The target is a DUF460 domain-containing protein from a Candidatus Woesearchaeota archaeon.

Target sequence: MTGYRKQLIIGIDPGTTTAYAILSIDGQLITLKSSKQLKLDSIVRETHQEGIPLIVGTDRRKCPEMVSKFAAKTGATKAIPDYDLSGIEKNAVTKGFDAKNAHQKDALAAAFIAYKQYEALLKRIDKALIKEGKQELSEEVKSIVITKKISIKKAVNMIEESLPLVRSY

Starting nanobody, numbered sequentially: QVQLQESGGGLVQAGGSLRLSCKASGIILSDYLVTWYRQAPGKERELVALIFSERITNTVDSVKGRFTISRDNVQNTVYLEMNNLKPEDTAVYYCNAFELGTGAEYWGQGTQVTVSS

Here is the predicted structure of the unmutated complex.
């Protein structure tokens, strides 16, 4: 294990059959799985094998309990859509990806919508860091800004004041 | 009025390259799922590539590695870069914008791509 771990976006579609999708913070699909009676702890464990979950999303306006518990257990920020995604919308955004069933499609759509909700913020962070020549802080700043909901400037200051300790962890 | 205008088509020899543009007015393309479709004579319209965000894109297997979709938010334009073109890529190429939430859908008029052997 290196001193650097991937930041992740997770989509979860809970139910009798539960599906989850894991994306990198750059939007690349890493994992798309489903199983009957899949337990939260299994999703958390598999996610942590891939990296640090920053954002967890759902395709429903009313956040499912499992998504809330995932967020509480991992520290990920919940990405909740303003409305329930329709089947037409989920088909459109997942077109061309190898989802093996409707549950995987729903989980993948949830992950993509979560990414879309944060895309502008992620771009603003990168732009601000490029302007200051601090691109190497990109993932740490993104993690702090998203999970602690503080300004880009404050996140940079926090990292720089504790840089040797932060990099050790 | 919402308009999508494709451009950049034409006649090219096999192995060549073209870059298609889909420029929008009346909407902001970065808020839309944008898809390139193509339709060859006598065939059904088929999906070629889509872009949902700068990093969430997909291309169909038949053009994977040869075609790249991208977006320029300042120009409000989505591009399809087509490399190593083959005669089977000959078709009219259409730009489609799909609005999440409303289900509104807009189409361009198409641009002809002809790949000669």
């Amino acid at each position: 294990m290196t001193g650097y771990r991937k930041q992740l976006i997770i989509g979860i579609d809970p139910g009798t059959t539960t599906a989850y999708a894991i994306l990198s913070i750059d939007g690349q699909l890493i994992t798309l799985k489903s199983s009957k009676q899949l337990k939260l702890d299994s999703i958390v464990r598999e996610t942590h094998q891939e990296g640090i979950p920053l954002i967890v999303g759902t395709d429903r306006r009313k956040c499912p309990e499992m998504v809330s518990k995932f967020a509480a257990k991992t520290g990920a920020t919940k990405a909740i859509p303003d409305y329930d995604l329709s089947g037409i919308e989920k088909n459109a955004v997942t077109k061309g990806f190898d989802a093996k069933n409707a549950h995987q499609k729903d989980a993948l759509a949830a992950a993509f919508i979560a990414y879309k909700q944060y895309e502008a913020l992620l771009k603003r962070i990168d732009k601000a860091l490029i302007k200051e020549g601090k691109q190497e802080l990109s993932e740490e700043v993104k993690s702090i800004v998203i999970t602690k909901k503080i300004s880009i400037k404050k996140a940079v200051n926090m990292i720089e004041e504790s840089l040797p300790l932060v990099r050790s962890y | 009025q919402v308009q999508l205008q494709e451009s950049g088509g034409g006649l090219v020899q096999a192995g060549g390259s073209l870059r298609l543009s889909c420029k929008a007015s009346g909407i902001i393309l970065s808020d839309y799922l944008v898809t390139w479709y193509r339709q060859a004579p006598g065939k059904e319209r088929e999906l070629v590539a889509l872009i949902f965000s700068e990093r969430i894109t997909n291309t169909v297997d038949s053009v994977k590695g040869r075609f790249t979709i991208s977006r320029d938010n300042v120009q409000n334009t989505v591009y399809l870069e087509m490399n190593n073109l083959k005669p089977e890529d000959t078709a009219v190429y259409y730009c489609n914008a799909f609005e999440l939430g409303t289900g509104a859908e807009y189409w361009g008029q198409g641009t002809q791509v002809t790949v000669s052997s």

All structures here are modeled, and every binding effect is a prediction rather than a measurement.

## Step 1: L33->F and G101->D

In the binder's CDR1, L33 rests against target A92 and V93. In CDR3, G101 makes backbone hydrogen bonds to target Y83 and E89. Is the variant worse than the starting design?

Prediction: Yes, far worse. No reliable pose emerges. Phenylalanine may crowd the helix, or aspartate may repel E89.

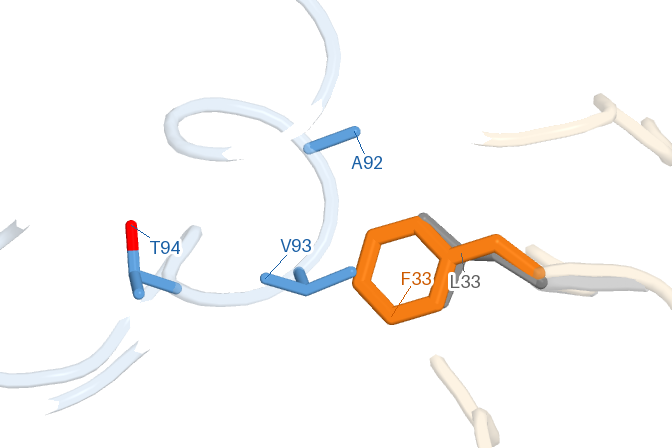
L33->F overlaid on the earlier pose near target A92 and V93, with the old side chain gray, the new one orange and target residues blue. Dashes in these pictures mark polar contacts in a single prediction; the discussion ignores those that don't recur across predictions.

## Step 2: N58->M and G101->E

Binder N58, in CDR2, hydrogen-bonds to the backbone of target K95 and G96 and contacts F97. G101 bonds to Y83 and E89. Would you keep or drop these substitutions?

Prediction: Drop them; binding suffers badly. The pose is uncertain. Methionine cannot replace asparagine's hydrogen bonds, and glutamate brings another acid toward E89, so either could be responsible.

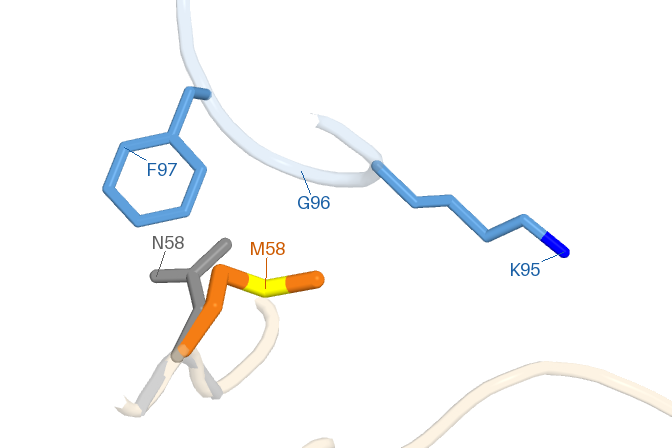
N58->M overlaid on the earlier pose, beside target K95, G96 and F97.

## Step 3: S30->K and F98->Y

The backbone of binder S30 bonds to target K116, while F98 lies against target I88, E89 and A92. Is binding increased, decreased or unchanged?

Prediction: About unchanged, so the starting design remains the incumbent. K30 preserves the backbone bond, while Y98 retains only A92. Some of F98's packing may be dispensable.

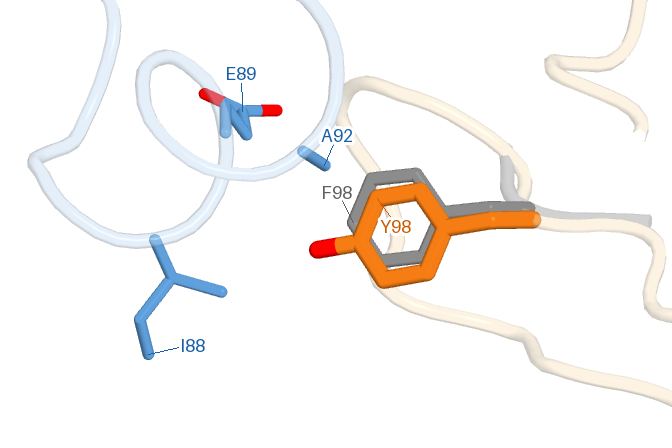
F98->Y near target I88, E89 and A92.

## Step 4: L50->F and L100->W

Binder L50 leans on target K95, and L100 on target E89 and V93. Does enlarging both impair binding?

Prediction: Yes, binding is impaired, and the incumbent stays. The model cannot place the binder confidently. One ring or both may be too bulky.

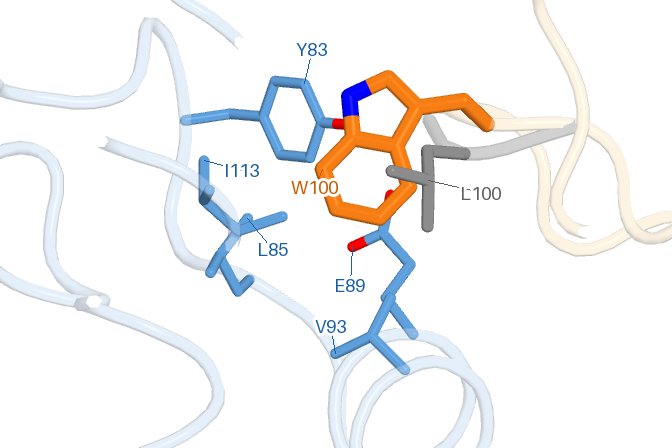
L100->W near target E89, V93 and I113.

## Step 5: I56->L and F98->L

Binder I56 nestles against target F112 and Y115, and F98 against I88, E89 and A92. Is this variant worse than the incumbent?

Prediction: Yes, much worse, with no dependable pose. Both positions stay hydrophobic, suggesting that shape matters at one or both.

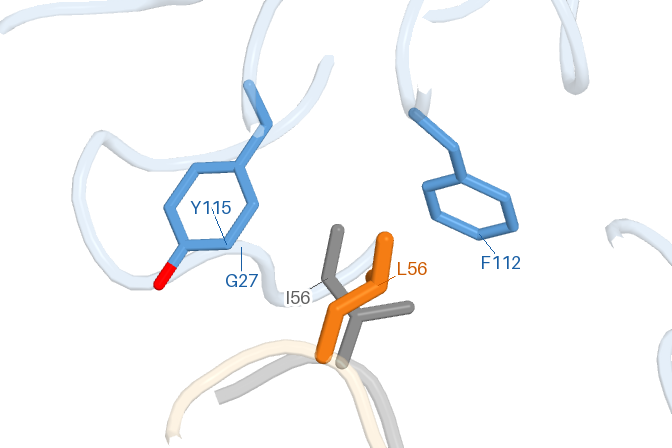
I56->L beside target F112 and Y115.

## Step 6: L100->F

Binder L100 contacts target E89 and V93. Would you keep or drop a phenylalanine here?

Prediction: Keep it; binding improves, making this the incumbent. F100 holds both contacts and also reaches target I113. The ring probably fills hydrophobic space between two helical segments that leucine leaves open.

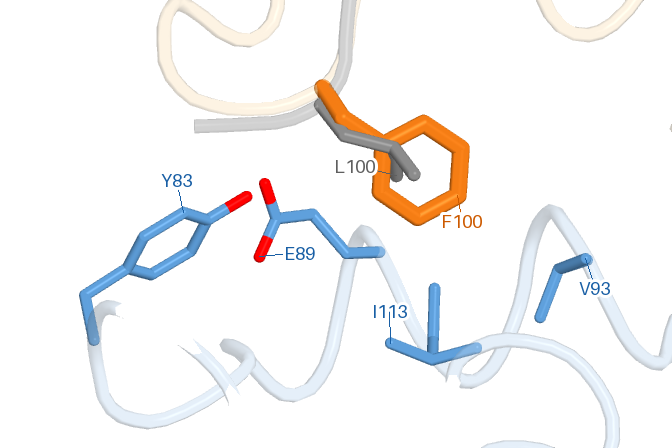
L100->F among target E89, V93 and I113.

## Step 7: S53->L

Binder S53, in CDR2, sits against target Y115. Does leucine increase binding, decrease it or leave it unchanged?

Prediction: Binding decreases, so S53 stays. L53 adds target K116 and E119, and binder L47 picks up G96. However, the S30 bond to K116 disappears, along with L50's contact with K95 and F52's with I113. The larger side chain seems to nudge the binder out of position.

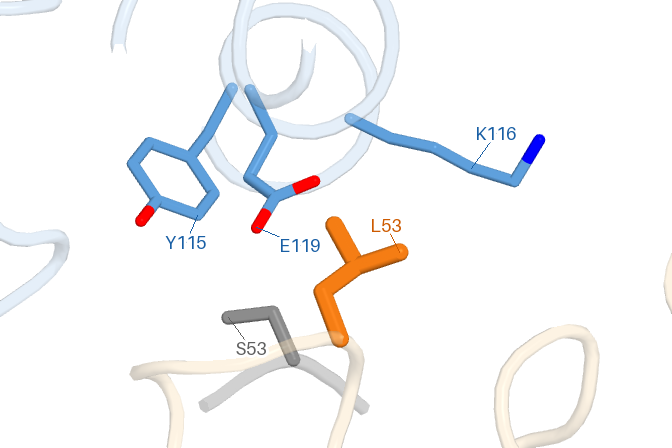
S53->L near target Y115, K116 and E119.

## Step 8: F100->N

Binder F100 spans target E89, V93 and I113. Does asparagine impair binding?

Prediction: Yes, severely, and F100 stays. No convincing pose is found. A short polar amide is probably a poor partner for valine and isoleucine.

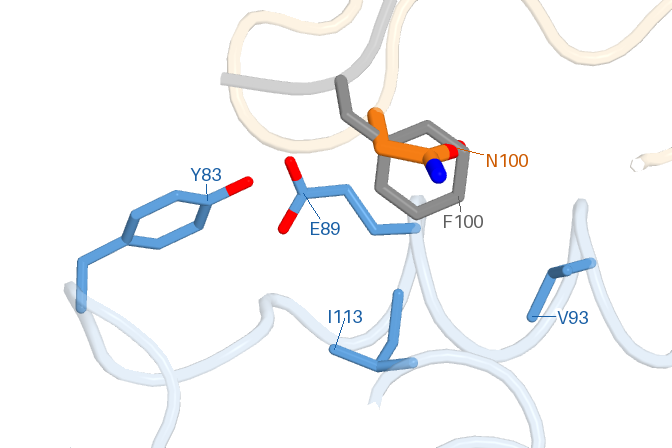
F100->N overlaid on the earlier pose, near target E89, V93 and I113.

## Step 9: S30->G and L50->R

Binder S30 makes its backbone bond to target K116, and L50 touches target K95. Is this variant worse than the incumbent?

Prediction: Yes, far worse, with an unresolved pose. Arginine may repel K95, or glycine may loosen CDR1; the pair cannot separate these effects.

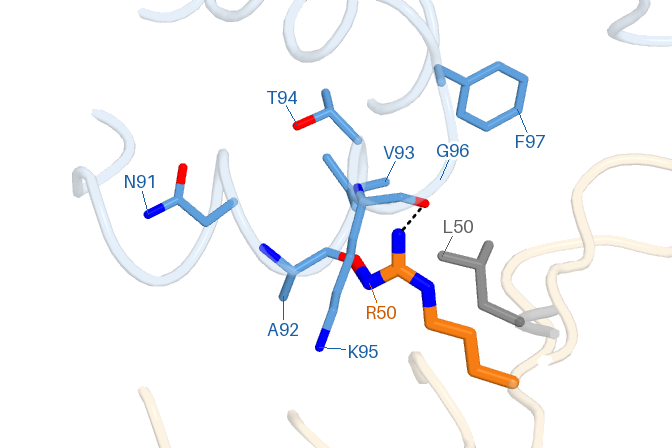
L50->R near target K95, G96 and F97.

## Step 10: F98->L

Binder F98 covers target I88, E89 and A92. Would you keep or drop leucine as a single substitution?

Prediction: Keep it; binding improves, and the incumbent now carries L98 and F100. L98 only grazes A92, and G101 loses its bond to Y83, so the contacts do not explain the gain. The result casts suspicion on I56->L in step 5, although that variant lacked F100.

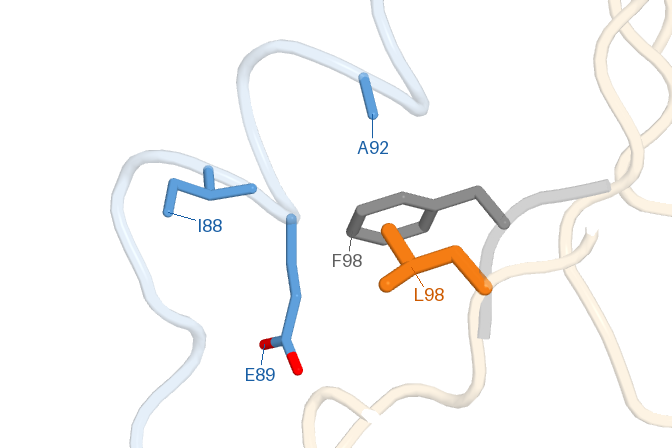
F98->L near target I88, E89 and A92.

## Step 11: G101->I

Binder G101 now bonds through its backbone to target E89 alone. With isoleucine, is binding increased, decreased or unchanged?

Prediction: Sharply decreased, with no reliable pose, so G101 stays. Isoleucine is uncharged, so repulsion cannot be the whole story here. The loop may need glycine's small size or its unusual backbone freedom.

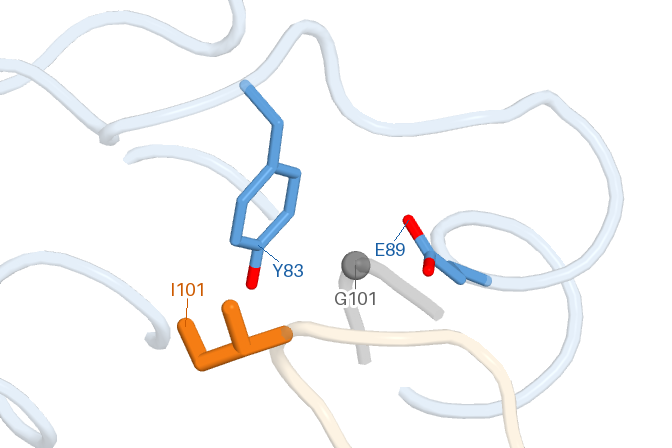
G101->I overlaid on the earlier pose, beside target Y83 and E89.

## Step 12: I56->V and G101->A

Binder I56 contacts target F112 and Y115, and G101 bonds to E89. Do these substitutions, one carbon apiece, impair binding?

Prediction: Yes, greatly, and the incumbent stands. The binder's placement is uncertain. Valine may underfill the aromatic patch, or even a methyl group may be too much at 101.

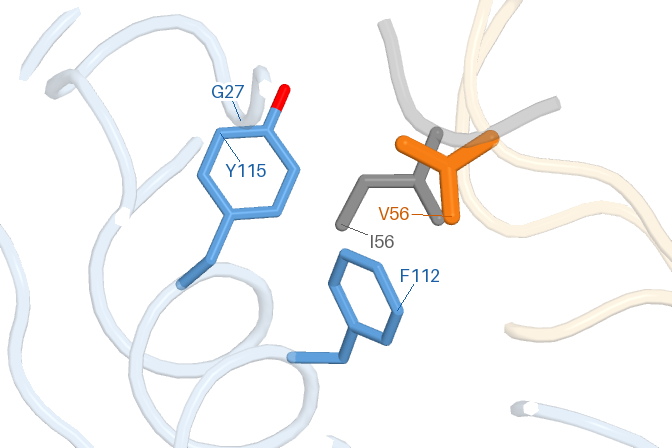
I56->V beside target F112 and Y115.

## Step 13: S30->D and G103->L

Binder S30 bonds through its backbone to target K116, while G103, in CDR3, just brushes target E89. Is this variant worse than the incumbent?

Prediction: No, it is better and becomes the incumbent. D30 keeps the backbone bond and adds a salt bridge to K116, despite lying near the target's acidic E119. L103 settles against I88 and E89, and G101 regains its bond to Y83. Charge pairing and added packing may both help, but neither is tested alone.

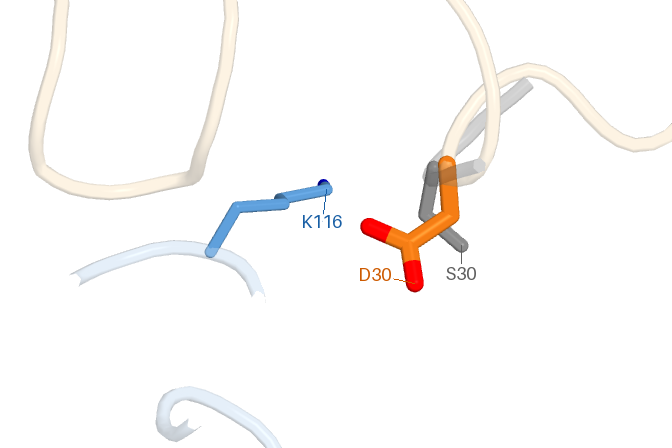
S30->D beside target K116.

## Step 14: G101->T

Binder G101 again bonds to both target Y83 and E89. Would you keep or drop threonine here?

Prediction: Drop it; binding suffers heavily, and no trustworthy pose remains. Polar threonine fares like hydrophobic isoleucine, again suggesting a constraint on space or backbone shape.

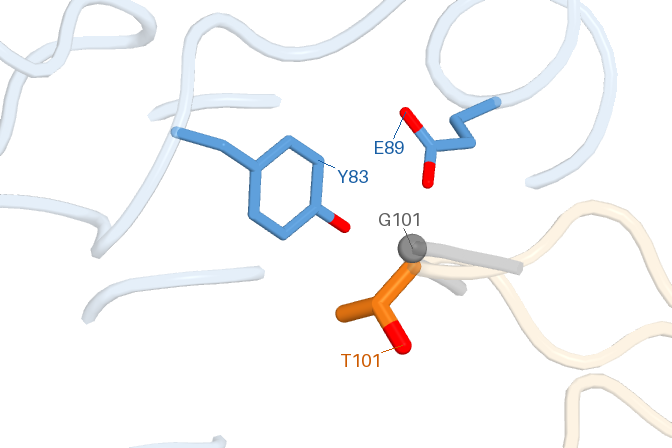
G101->T overlaid on the earlier pose, beside target Y83 and E89.

## Step 15: F52->M and N58->E

Binder F52, in CDR2, contacts target V93, F112, I113 and K116, and bonds to K116 through its backbone. N58 bonds to the backbone of K95 and G96 and touches F97. Is binding increased, decreased or unchanged?

Prediction: Greatly decreased, so both are discarded. The pose is doubtful. Methionine may fill the hydrophobic patch less well than a ring, and glutamate lacks asparagine's hydrogen-bond donor.

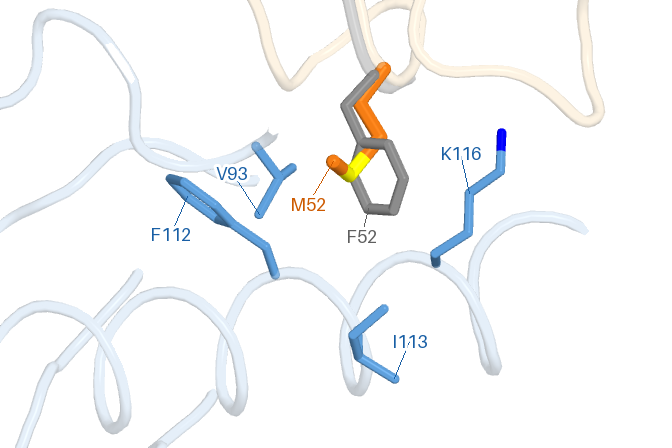
F52->M overlaid on the earlier pose, among target V93, F112, I113 and K116.

## Step 16: F100->L

Binder F100 touches target E89, V93 and I113. Does restoring the original leucine impair binding?

Prediction: Yes, substantially, so F100 stays. L100 retains E89 and V93 but loses I113. This mirrors step 6 and supports the idea that the ring's extra reach matters.

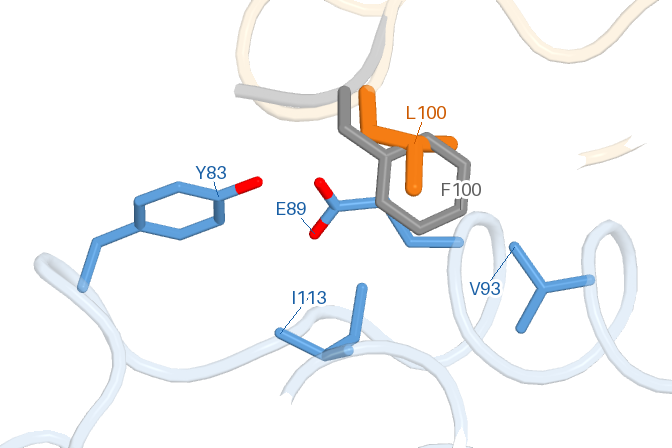
F100->L near target E89, V93 and I113.

## What the predictions favor

The best design comes from step 13 and carries S30->D, F98->L, L100->F and G103->L. It is predicted to bind far better than the start, with a confidently modeled interface.

Final sequence: QVQLQESGGGLVQAGGSLRLSCKASGIILDDYLVTWYRQAPGKERELVALIFSERITNTVDSVKGRFTISRDNVQNTVYLEMNNLKPEDTAVYYCNALEFGTLAEYWGQGTQVTVSS

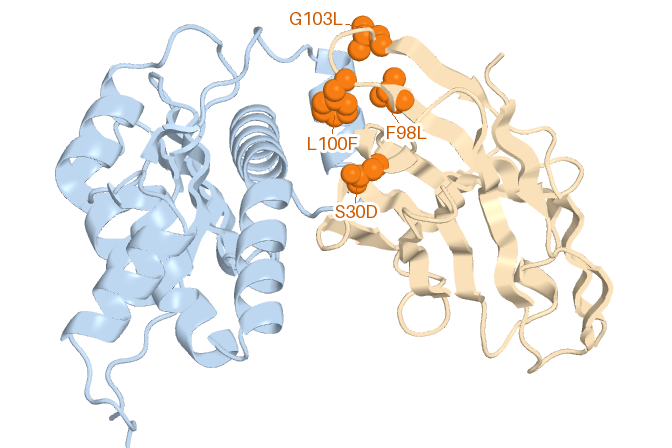
The final complex, with the target pale blue, the binder pale orange and the changed side chains as orange spheres.

The predictions favor hydrophobic coverage of target V93, F112, I113 and Y115, supplied by binder F52, I56 and F100, with L33 alongside on A92 and V93. Phenylalanine at 100 has the clearest support, beating both leucine and asparagine. At 98, leucine does better than phenylalanine despite touching less.

Around that core, the favored design pairs binder D30 with target K116 and E54 with K123, lays L103 against I88 and E89, and uses N58 to hydrogen-bond the backbone of K95 and G96. Glycine at 101 bonds to Y83 and E89, and every variant replacing it fares far worse.

The predictions argue against adding a side chain at 101, putting leucine's bulk at 53 or shrinking the ring at 100. Substitutions at 33, 50, 52, 56 and 58 appear only in losing pairs, so keeping those residues is prudent, though their individual importance is unresolved.